# Nanobody changes against a Deinococcus DUF4115 domain-containing protein

Target, a DUF4115 domain-containing protein from Deinococcus: MTIRFAGQSWVRVTDREGQVLYEGVPPVGSVVKYPPGVSVRAGNAGAVQVRVGGGPEQAMGGAGQVVTRQY

Starting nanobody, numbered sequentially along the chain: QVQLVESGGGLAKPGGSLRLSCVATGTIVRINSVGWYRQAPGKDRELVAEIALLDITFYADSVKGRFTISRDDAKNAVYLQMSDLKSEDTAVYYCNIRIRRSLSDPRPIDDYWGQGTRVTVSS

Co-folded model of the target and the binder:
């Protein structure tokens, strides 16, 4: 899966075992890849764009919305 | 307790290069991320580059394509290769280490910081 940070957002990425893989505010414009099965929590879900496999890129939620999603 | 020692700062001309090093000593377990921050006089400290778990790297837009972060786990070291230096890169550069935590750990995330190494870019 690929995450593109289109705007400023705090995020926390956790693996299936509950280990925190990343927690912070990534630089805007960053693009990162994670293995499938991560959970992502975003403080500004509209700014966090996620692509799963070959599927479409989708925002995690609305602007300013706090969202947690399992991928 | 983790101790961080930065080195490699100094004077450079525009277009020049420097390589910063940060060596960590002490009890070094459960590292979540390592990185470099910088602070120019009168400005807030900003992220320059970071290596998170799974070797995922982040760069500030202002340094993309010019700076490269790397690490050497055998030496407990992290490096910042700075190329094509500009006057706006003038700052004190700080090494940072964040400690891993799980969601079940209620404690705040601990950061460790080095003393800083000064980089000056001027003609």
């Amino acid at each position: 899966m690929t995450i593109r940070f289109a705007g400023q957002s705090w995020v926390r990425v956790t693996d299936r075992e509950g280990q925190v893989l990343y927690e912070g505010v990534p630089p805007v414009g960053s693009v990162v890849k994670y293995p499938p099965g991560v959970s992502v929590r975003a403080g500004n879900a509209g700014a966090v764009q996620v692509r799963v496999g070959g599927g479409p890129e989708q925002a995690m939620g609305g602007a300013g919305q706090v969202v947690t999603r399992q991928y | 307790q983790v101790q961080l020692v930065e080195s490699g700062g100094g004077l450079a001309k525009p277009g020049g290069s420097l390589r910063l090093s940060c060596v960590a000593t002490g009890t070094i377990v459960r590292i979540n991320s390592v990185g470099w921050y910088r602070q120019a006089p009168g400005k807030d400290r900003e992220l320059v580059a970071e290596i998170a778990l799974l070797d995922i790297t982040f760069y500030a837009d202002s340094v993309k394509g010019r700076f490269t972060i790397s690490r050497d786990d055998a030496k407990n070291a992290v490096y910042l290769q700075m190329s094509d230096l500009k006057s706006e890169d003038t700052a004190v550069y700080y090494c940072n280490i964040r400690i891993r935590r799980s969601l079940s750990d209620p404690r705040p995330i601990d950061d460790y910081w080095g003393q800083g190494t000064r980089v000056t870019v001027s003609s």

The structures and binding effects below, however plausible, were computed rather than measured.

## Round 1: F58Y/Y59R/R98Y/I109T

Bearing F58Y/Y59R/R98Y/I109T, the binder was predicted to bind far less strongly, so the starting design remained the template. Binder F58 had rested against target Y22, P26, P27, S30 and V32, while Y59 only grazed P27. Binder R98 had hydrogen-bonded to the backbone of target E23, a residue that I109 also touched. The variant could not be placed reliably, and no single change could be blamed.

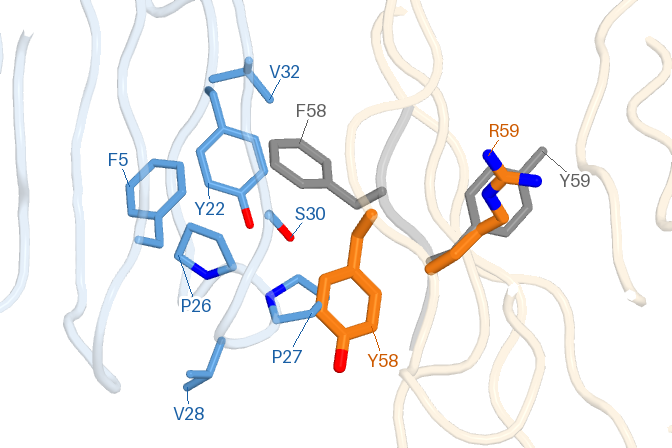
F58Y and Y59R overlaid on the template's pose near target Y22, P26, P27 and V32, with old side chains gray, new ones orange and target residues blue. Here and below, any dashes link polar atoms that lie close in one sampled model; the discussion ignores those that don't recur across predictions.

## Round 2: I56F/I109R

I56F/I109R was classed as sharply affinity-reducing in the prediction and was dropped. Binder I56 had lain against target V32 and Y34, and I109 against E23. Arginine beside a glutamate looks attractive on paper, but no dependable complex emerged. Either larger side chain may have fitted poorly.

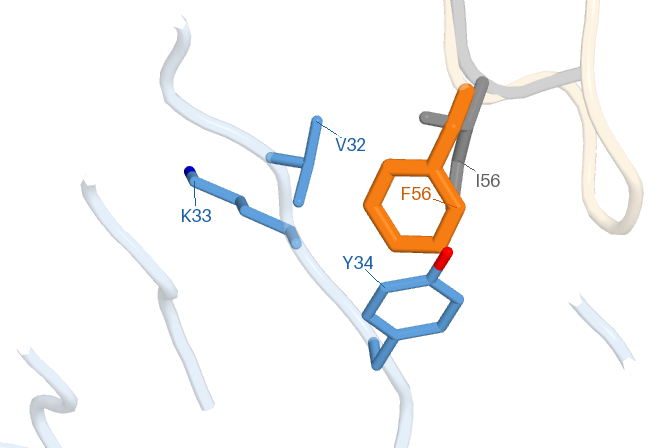
I56F overlaid on the template's pose beside target V32, K33 and Y34.

## Round 3: R98S

With R98S alone, the binder was expected to bind much more weakly, and the template stayed. The variant had no trustworthy binding mode. Serine is probably too short to replace the hydrogen bond from binder R98 to the target E23 backbone, and it also lacks the positive charge.

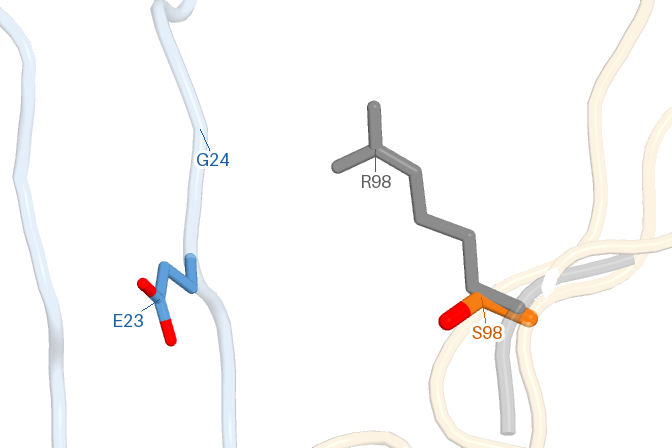
R98S overlaid on the template's pose near target E23 and G24.

## Round 4: L53I/F58I

L53I/F58I appeared to impair predicted binding severely and was set aside. Binder L53 had contacted target L21, and F58 the patch around Y22 and P26. Both positions stayed hydrophobic, yet the pose became uncertain, suggesting that shape mattered at one or both.

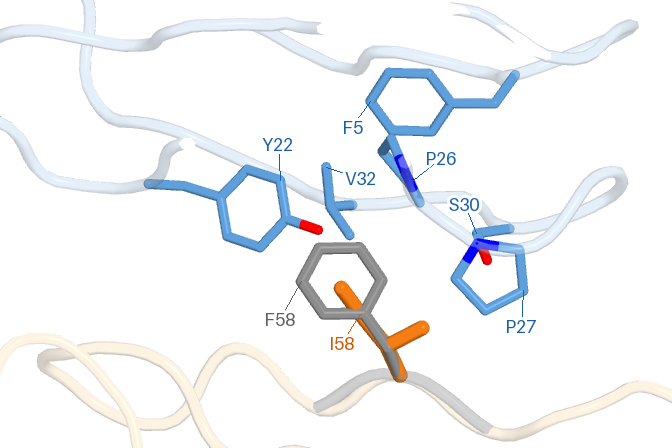
F58I overlaid on the template's pose near target Y22, P26, P27 and V32.

## Round 5: N32I/I56S

Carrying N32I/I56S, the binder had far weaker modelled binding and was discarded. Binder N32 had hydrogen-bonded to the target V20 backbone, which an isoleucine side chain cannot do. Serine at 56 offered little nonpolar surface for target V32 and Y34. With no reliable pose, the two effects could not be separated.

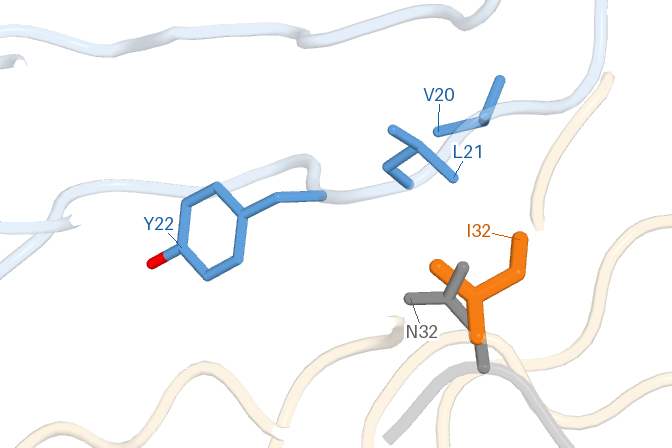
N32I beside target V20, L21 and Y22.

## Round 6: F58N

The prediction put F58N among the strongly affinity-reducing changes, so the template kept F58. The variant found no convincing placement. A small polar amide likely could not replace a ring that had covered target Y22, P26, P27, S30 and V32.

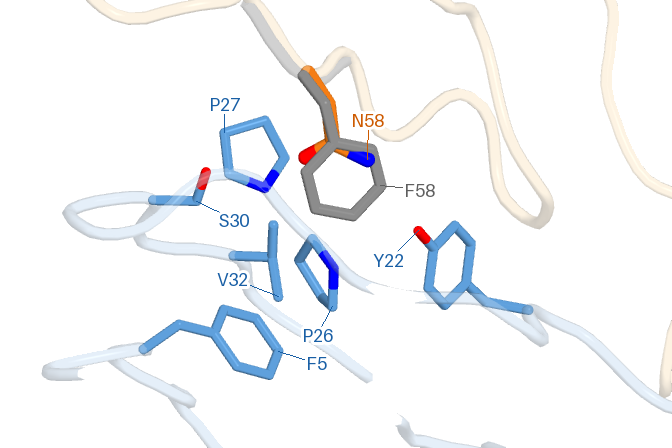
F58N overlaid on the template's pose near target Y22, P26, P27 and V32.

## Round 7: E50Y

Once changed by E50Y, the binder was expected to bind far less strongly, and the change was rejected. Binder E50 had only brushed target Y22, so lost contacts hardly explained why the pose became unreliable. The bulky ring may have crowded the interface.

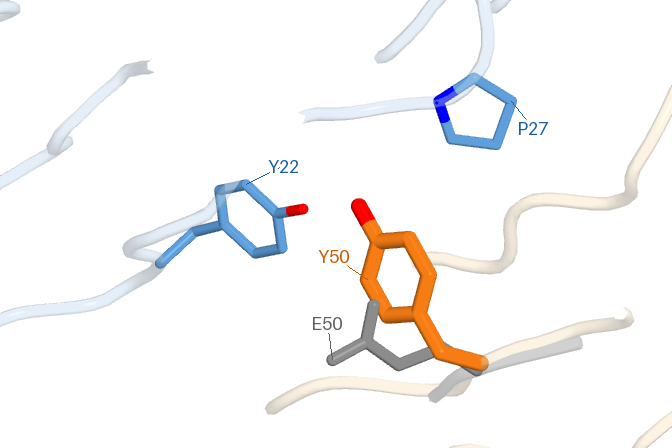
E50Y overlaid on the template's pose near target Y22 and P27.

## Round 8: N32L/R100K/R107G/D111T

N32L/R100K/R107G/D111T appeared to improve predicted binding and became the template. At binder position 32, the hydrogen bond to the target V20 backbone gave way to nonpolar contact with V20 and Y22. Binder R100 had touched and hydrogen-bonded to target Q19, whereas K100 lay against V20 and formed a salt bridge with E23.

Binder L54 also gained contact with target L21, while positions 107 and 111 had no persistent target contact before or after. Covering V20 and pairing with E23 plausibly helped, though no change was tested alone.

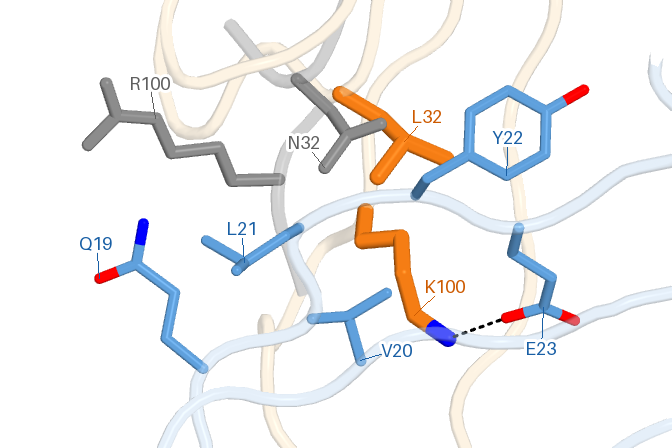
N32L and R100K beside target Q19, V20, Y22 and E23.

## Round 9: F58Y/L103S

Bearing F58Y/L103S, the binder was predicted to bind less strongly, and neither change was kept. Binder Y58 preserved the phenylalanine's contacts, reached target F5 and hydrogen-bonded to Y34. Binder E50 also gained contact and a hydrogen bond with target Y22.

However, binder L103 had rested on target Q19 and made a backbone-to-backbone hydrogen bond with V20, and S103 kept neither. Loosening of this part of CDR3 may have outweighed the gains.

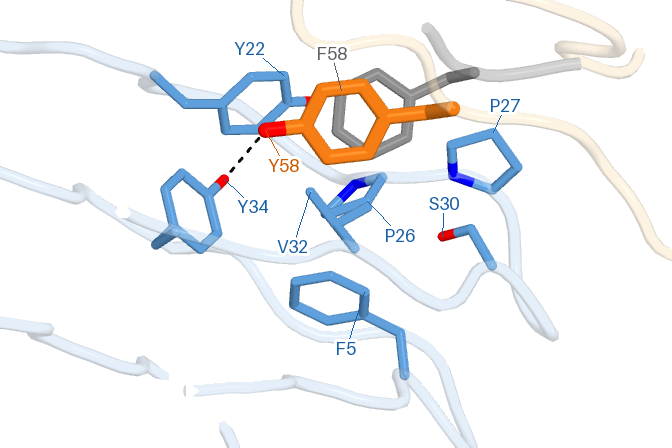
F58Y near target F5, Y22, P26, P27 and Y34.

## Round 10: V29F/I99R

V29F/I99R was classed as affinity-enhancing in the prediction and joined the template. Neither binder position touched the target consistently, before or after, so the contacts did not explain the gain. An indirect effect on loop shape was one possibility.

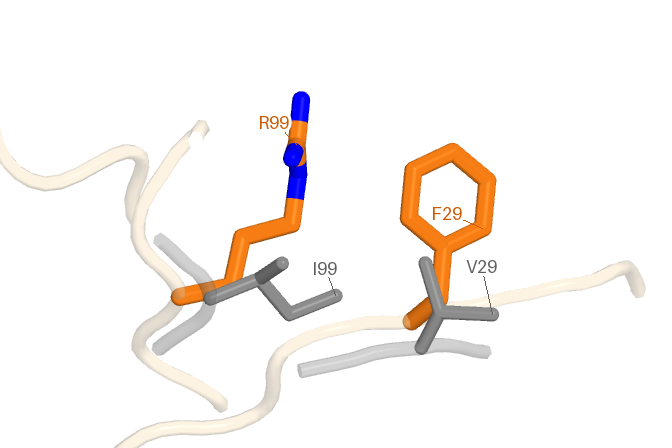
V29F and I99R, with no target residue close enough to be drawn.

## Round 11: L103F

With L103F, the binder was expected to bind about as strongly, and the template kept leucine. Both side chains lay against target Q19. The position seemed to accept either large hydrophobic residue, with no evident benefit from the ring.

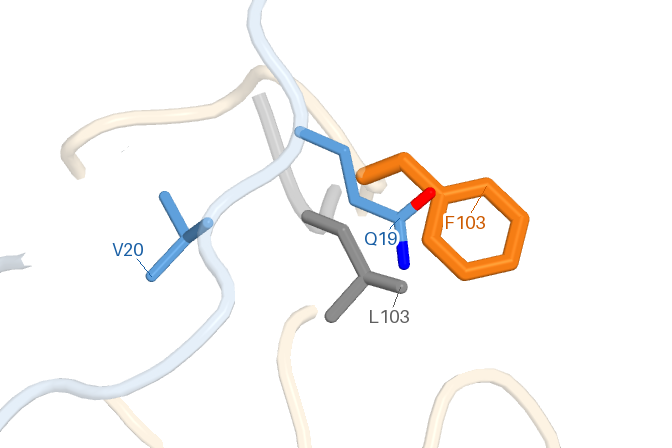
L103F beside target Q19 and V20.

## Round 12: I56E/Y59Q/R98D/D105Y

I56E/Y59Q/R98D/D105Y appeared to damage predicted binding badly and was abandoned without a credible pose. Binder Y59 and D105 had only skimmed target P27 and V20, respectively. The likelier culprits were the new acids: binder E56 brought charge toward target V32 and Y34, and D98 replaced the hydrogen-bond donor to E23 with a like charge.

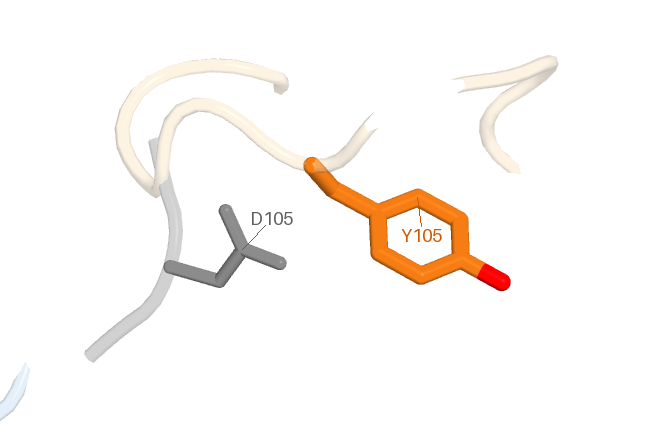
D105Y overlaid on the template's pose, with no target residue close enough to be drawn.

## Round 13: F58E/K100R

Carrying F58E/K100R, the binder had far weaker computed binding, so the template stood. Binder K100 had contacted target V20 and paired with E23, and arginine at least kept its charge. Glutamate at 58 put an acid where a ring had met a largely nonpolar patch. That looked the harsher change, but the uncertain pose left the question open.

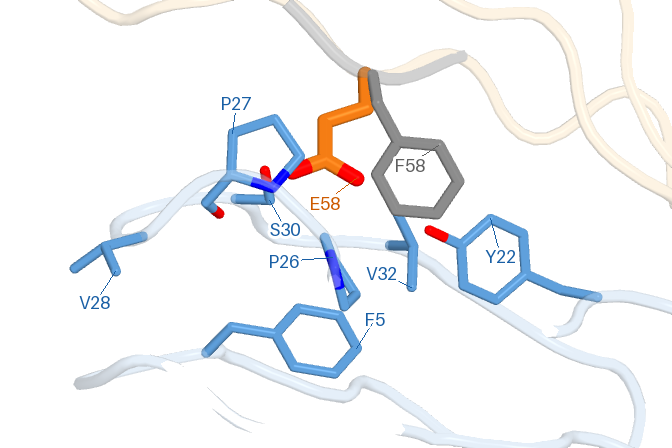
F58E overlaid on the template's pose near target Y22, P26, P27 and V32.

## Round 14: L53R

L53R counted as affinity-enhancing in the prediction and was carried forward. Binder R53 kept the leucine's contact with target L21 and added a hydrogen bond to the V20 backbone. Arginine probably suited the spot because its aliphatic stem could lie along L21 while its tip reached a backbone carbonyl.

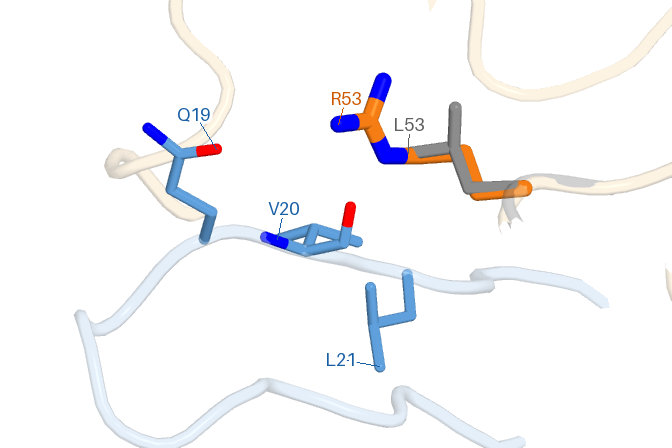
L53R beside target Q19, V20 and L21.

## Round 15: L32F/R98Y

After L32F/R98Y, the binder was expected to bind much less strongly, and the pair was dropped. Rings replaced binder L32, which had touched target V20, and R98, the hydrogen-bond donor to the E23 backbone. No reliable complex resulted, as with every earlier replacement of R98, although F32 may have contributed.

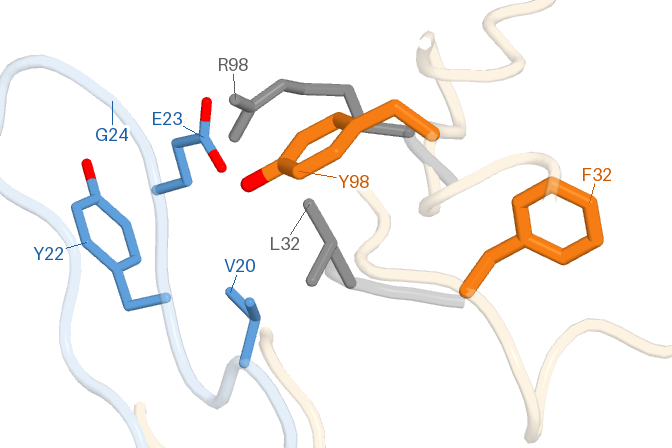
R98Y and L32F overlaid on the template's pose near target V20, Y22, E23 and G24.

## Round 16: L32V/R53H/F58I/L103F

L32V/R53H/F58I/L103F appeared to weaken predicted binding greatly and was not kept. The pose could not be trusted. L103F alone had been about neutral, which pointed toward the other changes. These shortened the binder side chains meeting target V20 and L21 and removed the ring beside Y22 and P26.

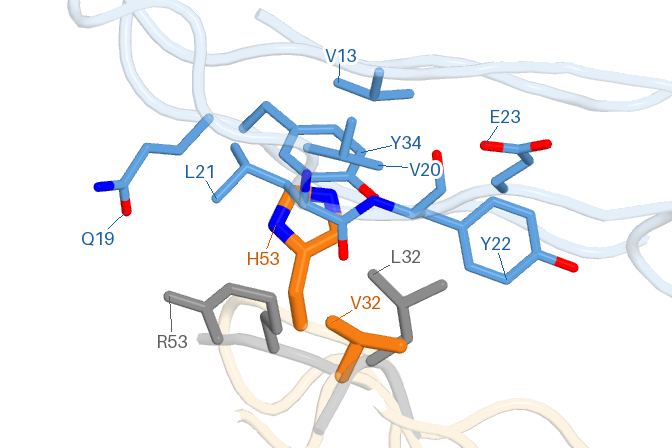
R53H and L32V overlaid on the template's pose near target Q19, V20, L21 and Y22.

## Round 17: R53L/K100R

Bearing R53L/K100R, the binder was predicted to bind far less strongly, and both reversions were rejected. Binder L53 touched target Q19 and L21 but could not make the hydrogen bond to V20. Binder R100 retained the V20 contact and the E23 salt bridge, while L103 lost both its Q19 contact and its backbone bond with V20. Weaker anchoring around V20 likely mattered, though each reversion's share was unclear.

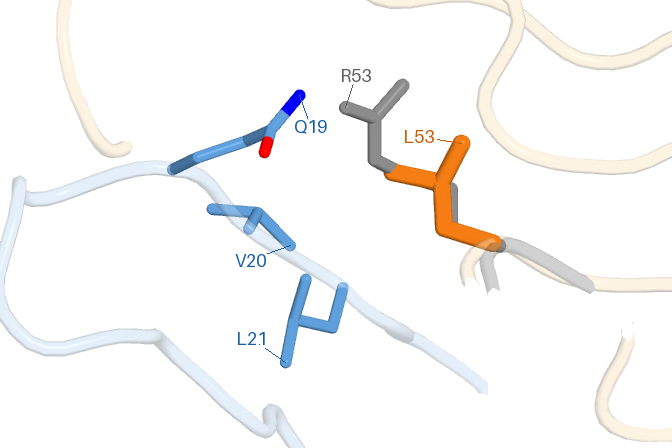
R53L beside target Q19, V20 and L21.

## Round 18: F58A

F58A was classed as heavily affinity-reducing in the prediction, leaving the template unchanged. The variant had no dependable pose. Trimming binder F58 to a methyl group presumably left the patch around target Y22, P26, P27 and V32 uncovered.

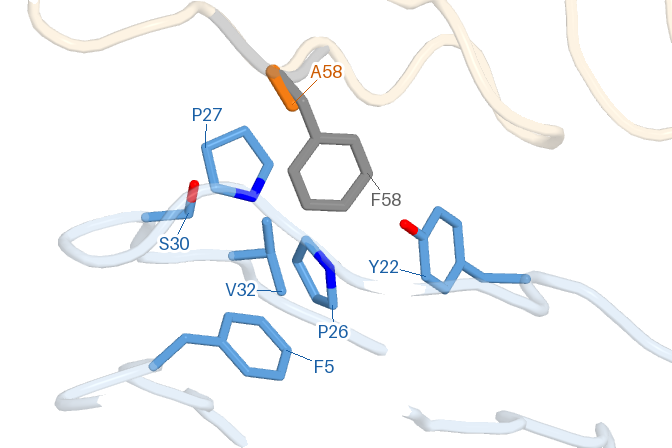
F58A overlaid on the template's pose near target Y22, P26, P27 and V32.

## Round 19: E50Y/I109Y

With E50Y/I109Y, the binder was expected to bind far more weakly, and the pair was discarded. Tyrosines replaced binder E50, at the fringe of target Y22, and I109, which had rested on E23. The variant could not be placed with confidence. E50Y alone had done the same to the starting design, so little could be concluded about Y109.

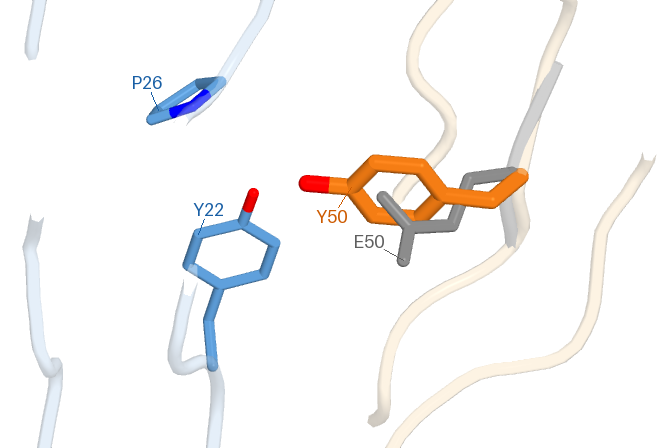
E50Y overlaid on the template's pose near target Y22 and P26.

## The final design and what the target wants

The best design came from round 14 and carried V29F/N32L/L53R/I99R/R100K/R107G/D111T. Its modelled interface was confident, and its predicted binding was far better than the starting design's.

Final sequence: QVQLVESGGGLAKPGGSLRLSCVATGTIFRILSVGWYRQAPGKDRELVAEIARLDITFYADSVKGRFTISRDDAKNAVYLQMSDLKSEDTAVYYCNIRRKRSLSDPGPIDTYWGQGTRVTVSS

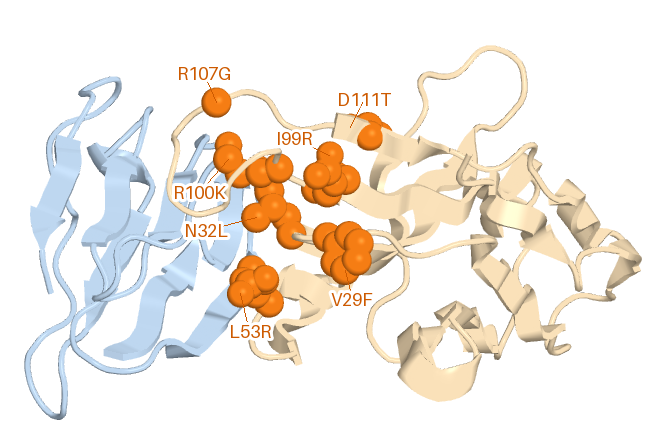
The final complex, with the target pale blue, the binder pale orange and side chains that differ from the start as orange spheres.

The predictions favored hydrophobic cover on one part of the site. Binder position 58 needed an aromatic ring against target Y22, P26, P27, S30 and V32, with phenylalanine the safest choice and tyrosine unresolved. Around it, binder I56 met target V32 and Y34, L54 met L21, Y34 and P35, and L47 met P27.

Along target Q19 to E23, the predictions favored long, basic side chains that could reach the backbone or the acid: binder R53 for the V20 backbone, R98 for the E23 backbone and K100 for the E23 side chain. Nonpolar contacts accompanied them, with binder L32 on V20, I109 on E23, and leucine or phenylalanine at 103 on Q19. The evidence was firmest for F58, R98 and R53, whereas L32 and K100 entered only as part of a group.

The predictions argued against small or polar replacements for binder F58, giving up R98 and placing tyrosine at 50. More tentatively, they also disfavored replacing I56 or shrinking L103.